User: The target is an HPt domain-containing protein: MIYNLDKINEMAEGDMDFINSVISVFLDEVPQDLEGLEAALGQQNYEQVYQLAHKIKPNVDLLGMEQTRAVALQIETLGKNEANMNEIQAVFPVLKKDIHQVVSELKKDFNL

The starting nanobody, numbered sequentially rather than by an antibody scheme, is: EVQLVESGGGLVQAGGSLRLSCVASGIEDLLGMYAWYRQPPGNERDWVATIYKHLTRYADSVKGRFTVSRDNAKNTLYLQMNSLEPEDTATYYCWDTYRKIWGQGTLVTVSS

Advisor: Every structure and outcome here is predicted by a model, and none is measured.

User: Do p.Lys53Arg and p.Leu55Arg together strengthen the binder's hold?

Advisor: No, predicted binding gets far weaker. In the starting CDR2, Lys53 forms a salt bridge with target Glu29, and Leu55 rests against target Ser21 and Val22. The mutant cannot be placed reliably, so contacts cannot show which mutation is responsible.

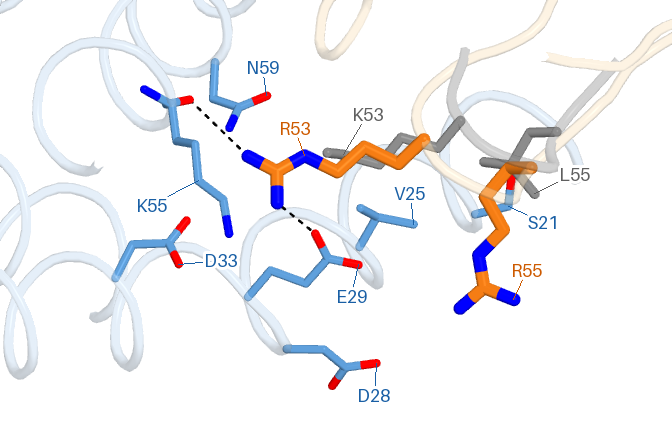
p.Lys53Arg and p.Leu55Arg near target Ser21, Val25 and Glu29, with old side chains gray, new ones orange and target residues blue. Each close-up shows one of several predicted models, with close polar atoms joined by dashes; some don't hold up in repeat predictions, and the text doesn't count them.

User: Gain, loss or no change from p.Leu31Gln with p.Tyr34Met?

Advisor: A predicted gain, making this design the incumbent. In CDR1, Leu31 touches target Lys55, whereas Gln31 lies against target His54 and Pro58. Position 34 makes no lasting contact either way, but could matter indirectly, so neither mutation gets sole credit.

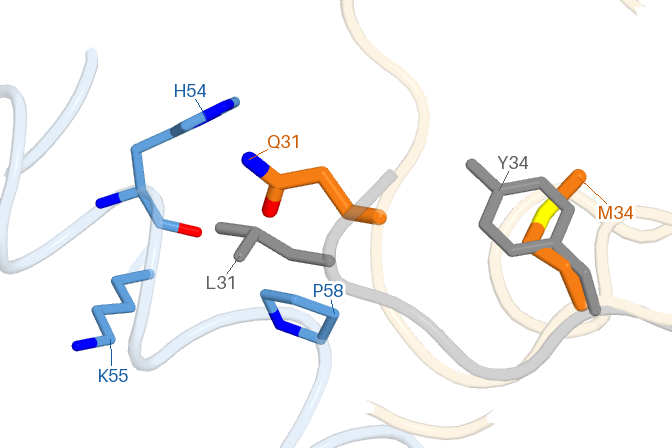
p.Leu31Gln and p.Tyr34Met, with target His54, Lys55 and Pro58.

User: What would you anticipate from p.Met33Val?

Advisor: A decline in predicted binding. Met33 in CDR1 reaches a hydrophobic cluster of target Met11, Phe18 and Leu62. The shorter, branched valine loses Phe18, suggesting that reach matters here.

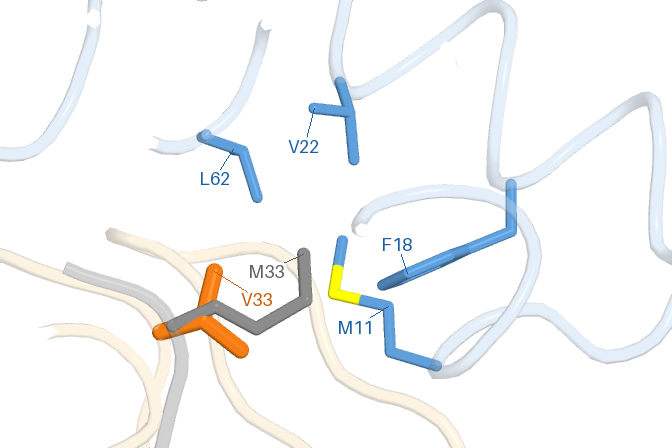
p.Met33Val, with target Met11, Phe18 and Leu62.

User: Where does p.Tyr52Trp stand relative to the incumbent?

Advisor: Ahead in the predictions, so it is kept. This CDR2 position still contacts target Val22, Val25 and Leu62, while giving up a hydrogen bond to target Asn59. The larger ring probably fills the hydrophobic patch well enough to outweigh that loss.

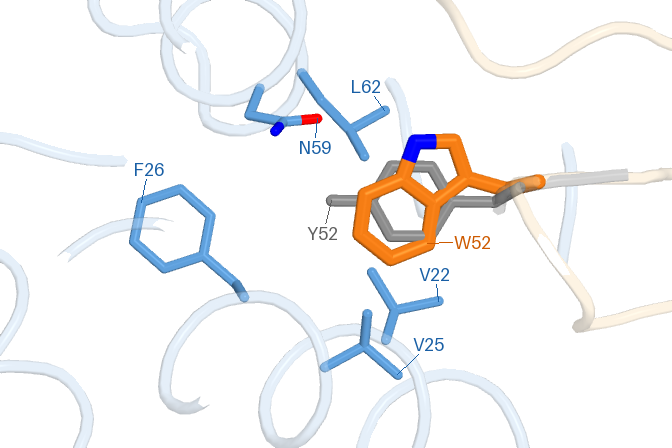
p.Tyr52Trp, with target Val22, Val25, Asn59 and Leu62.

User: True or false: p.Leu55Gln with p.Lys100Arg strengthens binding.

Advisor: False; modelled binding gets far weaker. Gln55 hydrogen-bonds to target Ser21, and in CDR3, Arg100 trades an unfavorable closeness to target Lys7 for a salt bridge with Glu10. However, position 55 loses target Val22, and binder Trp52 loses target Val25. Disturbed hydrophobic packing may outweigh the polar gains, though the two mutations are not separated.

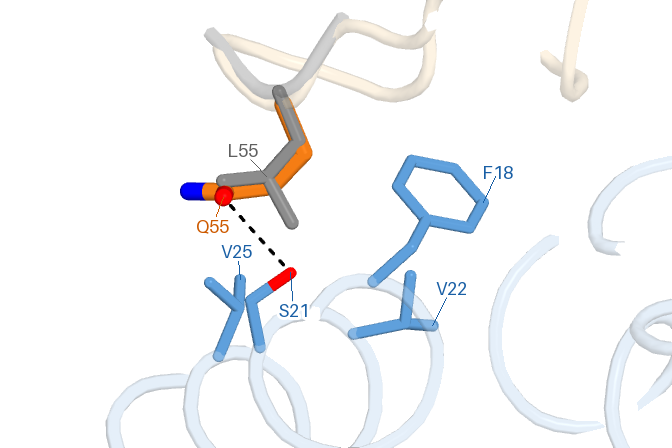
p.Leu55Gln, with target Ser21, Val22 and Val25.

User: Is p.Ala35Val with p.Thr97Ser harmful or helpful?

Advisor: Neither, according to the model, so the incumbent stays. Position 35 in CDR1 touches target Met11 before and after. Ser97 in CDR3 settles against that methionine, which Thr97 only grazes, while binder Tyr37 and Thr50 lose it. These shifts may cancel out.

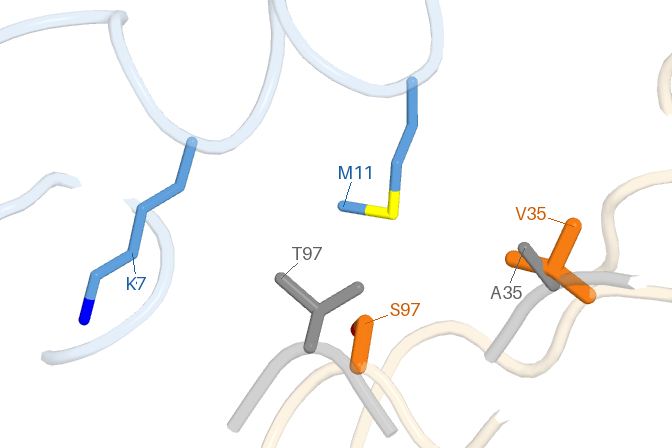
p.Ala35Val and p.Thr97Ser, with target Lys7 and Met11.

User: Does p.Tyr98Asp strengthen the hold on the target?

Advisor: No, computed binding weakens. Tyr98 in CDR3 spreads across target Lys57, Pro58, Asp61 and Arg69. Aspartate gives up that broad contact and puts a negative charge near target Asp61, probably adding repulsion.

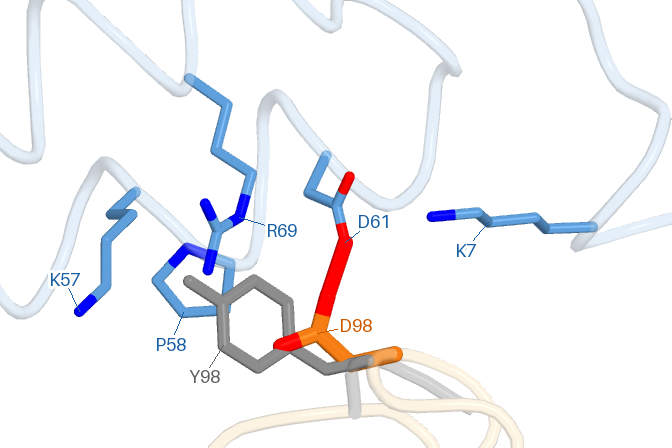
p.Tyr98Asp, with target Lys57, Pro58, Asp61 and Arg69.

User: Gain, loss or no change from p.Glu28Lys?

Advisor: Essentially no predicted change, and it is not kept. Glu28 in CDR1 hydrogen-bonds to target Tyr50 and pairs with Lys80. Lysine instead leans on target Tyr50 and His54 and hydrogen-bonds to Gln51, which may compensate for the charge reversal.

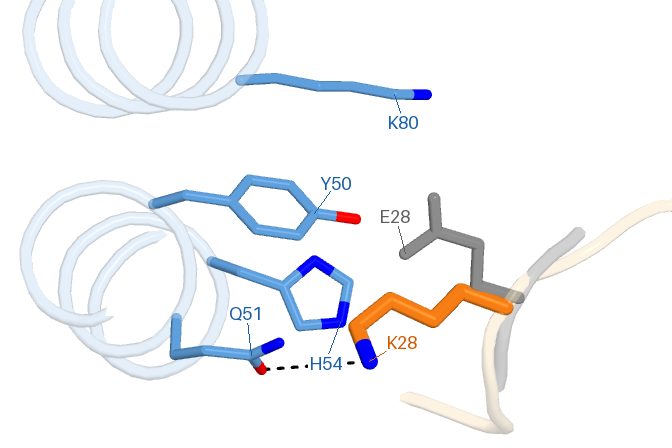
p.Glu28Lys, with target Tyr50, Gln51, His54 and Lys80.

User: What outcome would you expect from p.Gly32Lys with p.Thr97Glu?

Advisor: A predicted decline. Lys32 in CDR1 makes fuller contact with target Pro58, as Glu97 does with target Lys7 and Met11. But Glu97 also approaches the target's negative Asp61, and binder Glu28 and Asp29 lose their polar links to target Tyr50, Lys80 and His54. Either effect could explain the decline.

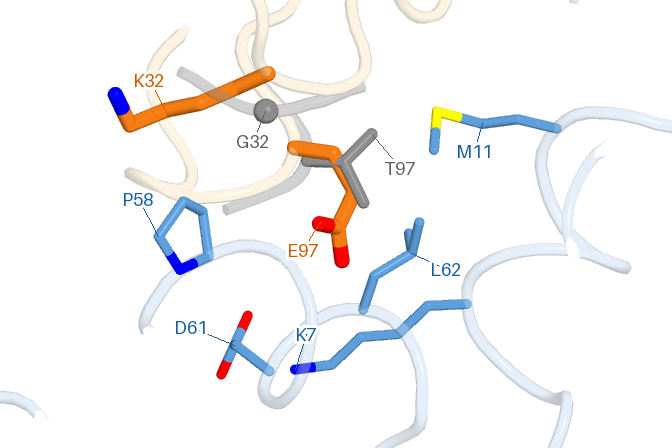
p.Gly32Lys and p.Thr97Glu, with target Lys7, Met11, Pro58 and Asp61.

User: Where does p.Glu28Pro stand against the incumbent?

Advisor: About level in predicted binding, so Glu28 stays. Proline gives up the bonds to target Tyr50 and Lys80 and sits against target His54, suggesting that those bonds are dispensable.

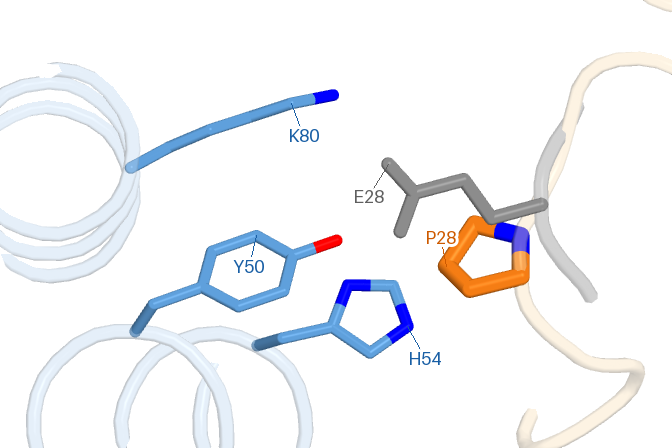
p.Glu28Pro, with target Tyr50, His54 and Lys80.

User: True or false: p.Trp52Phe strengthens binding.

Advisor: False; binding is predicted to weaken. Both rings touch target Val22, Val25 and Leu62, so the contact partners alone do not explain it. With tyrosine also trailing tryptophan, ring size is a plausible reason.

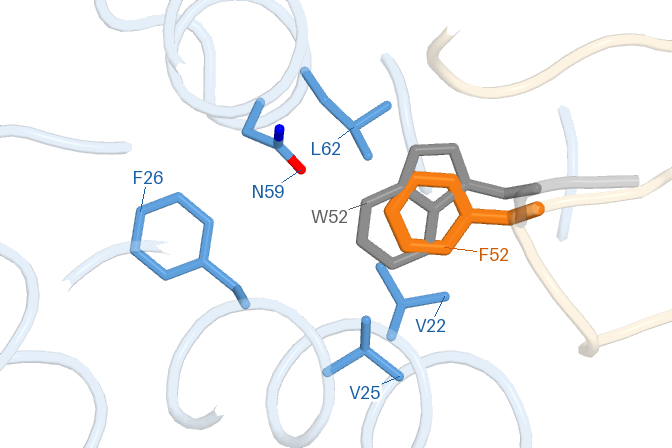
p.Trp52Phe, with target Val22, Val25 and Leu62.

User: Is p.Glu28Thr with p.Asp29Ser harmful or helpful?

Advisor: Neither, apparently, in the predictions, and the incumbent remains. Thr28 drops the links to target Tyr50 and Lys80 and takes over hydrogen bonding to target His54, which Ser29 only brushes. Binder Gln31 shifts from target His54 and Pro58 to Lys55. This stretch of CDR1 seems to accept several arrangements.

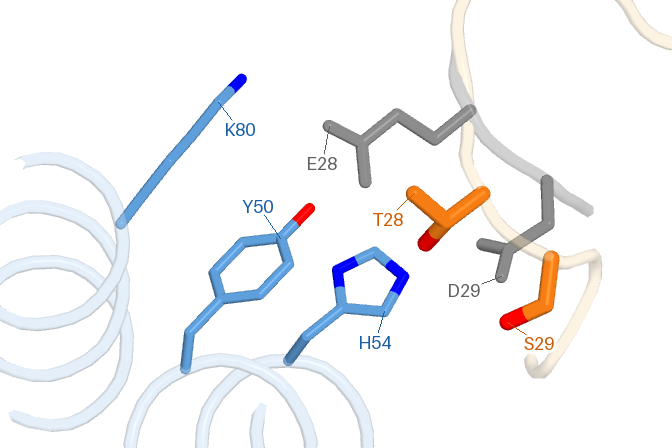
p.Glu28Thr and p.Asp29Ser, with target Tyr50, His54 and Lys80.

User: Does p.Thr56Ala strengthen the binder's hold?

Advisor: No, modelled binding stays roughly where it is, so Thr56 is retained. Either side chain at this CDR2 position only skims target Phe18, presumably leaving little to gain or lose.

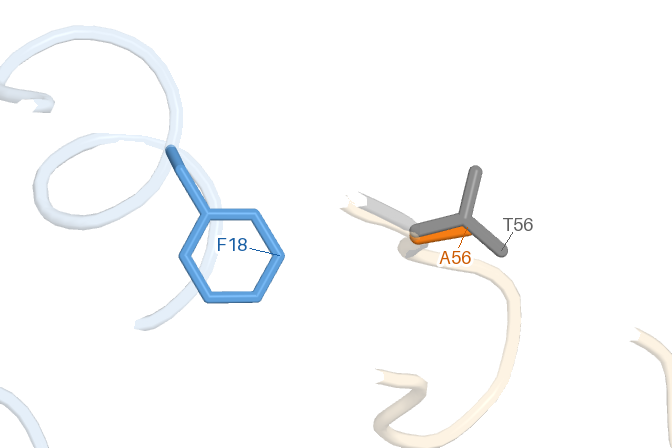
p.Thr56Ala, with target Phe18.

User: Gain, loss or no change from p.Ala35Pro with p.Leu55Phe?

Advisor: A large predicted loss. In the incumbent, Ala35 touches target Met11, and Leu55 meets target Ser21, Val22 and Val25. The mutant has no dependable bound structure to compare. Proline might distort the backbone, or phenylalanine might crowd the target helix, but both are conjecture.

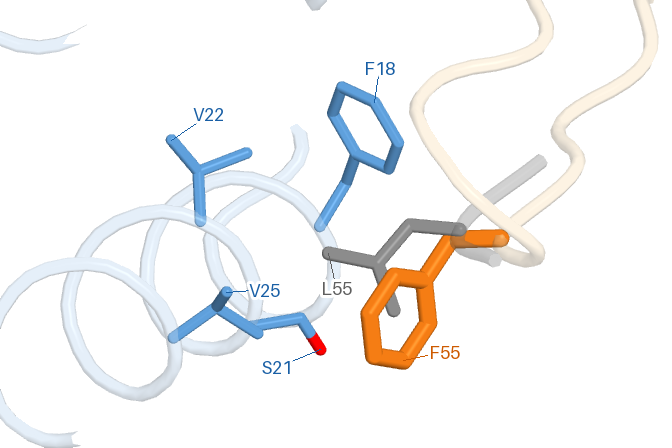
p.Leu55Phe, with target Ser21, Val22 and Val25.

User: What would you anticipate from p.Arg57His?

Advisor: An improvement in predicted binding, giving a new incumbent. This CDR2 position stays against target Ala12, Asp15 and Phe18, loses its salt bridge with Asp15, and moves its hydrogen bond from the backbone of Met11 to that of Ala12. Binder Trp47 now bonds to the Met11 backbone and binder Thr50 reaches Phe18, although binder Tyr37 and Trp95 lose Met11. The compact ring may let its neighbors fit better.

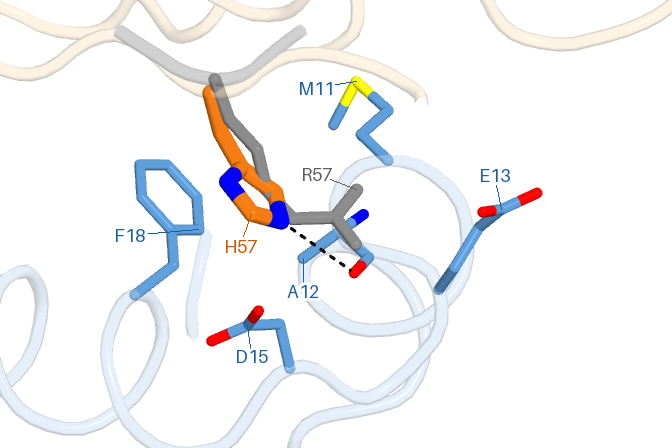
p.Arg57His, with target Met11, Ala12, Asp15 and Phe18.

User: Where does p.Leu55His stand relative to the incumbent?

Advisor: Far behind in predicted binding. Leu55 fits against target Ser21, Val22 and Val25, whereas the histidine design finds no convincing placement. Here the mutation at 55 stands alone, and it suggests that a rigid, more polar ring suits this surface poorly.

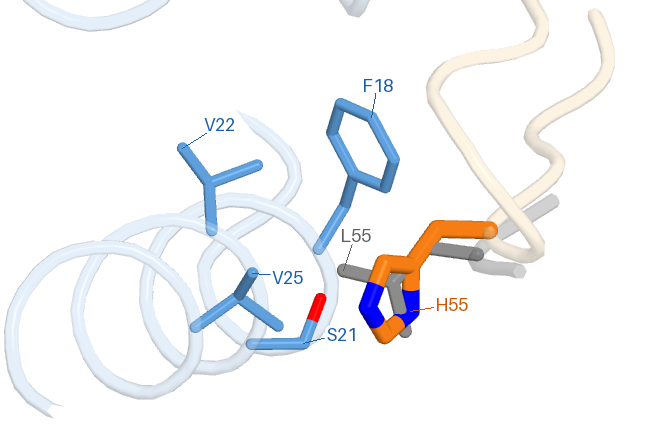
p.Leu55His, with target Ser21, Val22 and Val25.

User: Which design is best overall?

Advisor: The one carrying p.Leu31Gln, p.Tyr34Met, p.Tyr52Trp and p.Arg57His, which has a confidently modelled interface and is predicted to bind far better than the start: EVQLVESGGGLVQAGGSLRLSCVASGIEDLQGMMAWYRQPPGNERDWVATIWKHLTHYADSVKGRFTVSRDNAKNTLYLQMNSLEPEDTATYYCWDTYRKIWGQGTLVTVSS

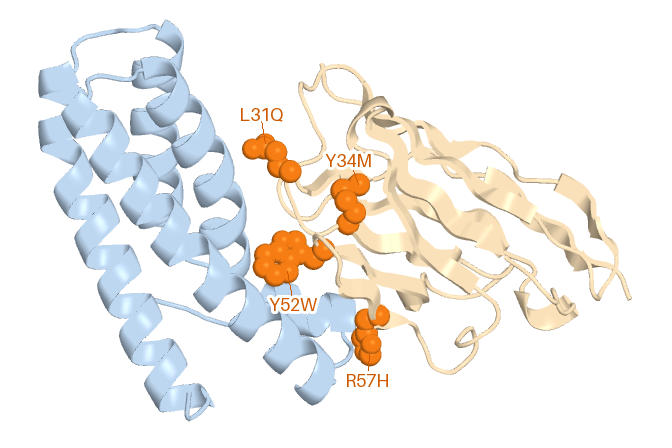
The whole final complex, with the target pale blue, the binder pale orange and the mutated side chains as orange spheres.

User: What does this target want from a binder?

Advisor: The predictions favor well-fitted hydrophobic contact with target Met11, Phe18, Val22, Val25 and Leu62. On the binder, that means methionine's reach at 33, tryptophan's large ring at 52 and leucine at 55, where every design with a replacement fares far worse. They also prefer compact histidine to arginine at 57, a broad tyrosine to aspartate at 98, and Gln31 with Met34 as a pair.

Binder positions 28, 29 and 56 appear tolerant. The predictions argue against shrinking 33 or 52, putting polar or aromatic side chains at 55, bringing negative charge near target Asp61, and trading hydrophobic fit for a salt bridge.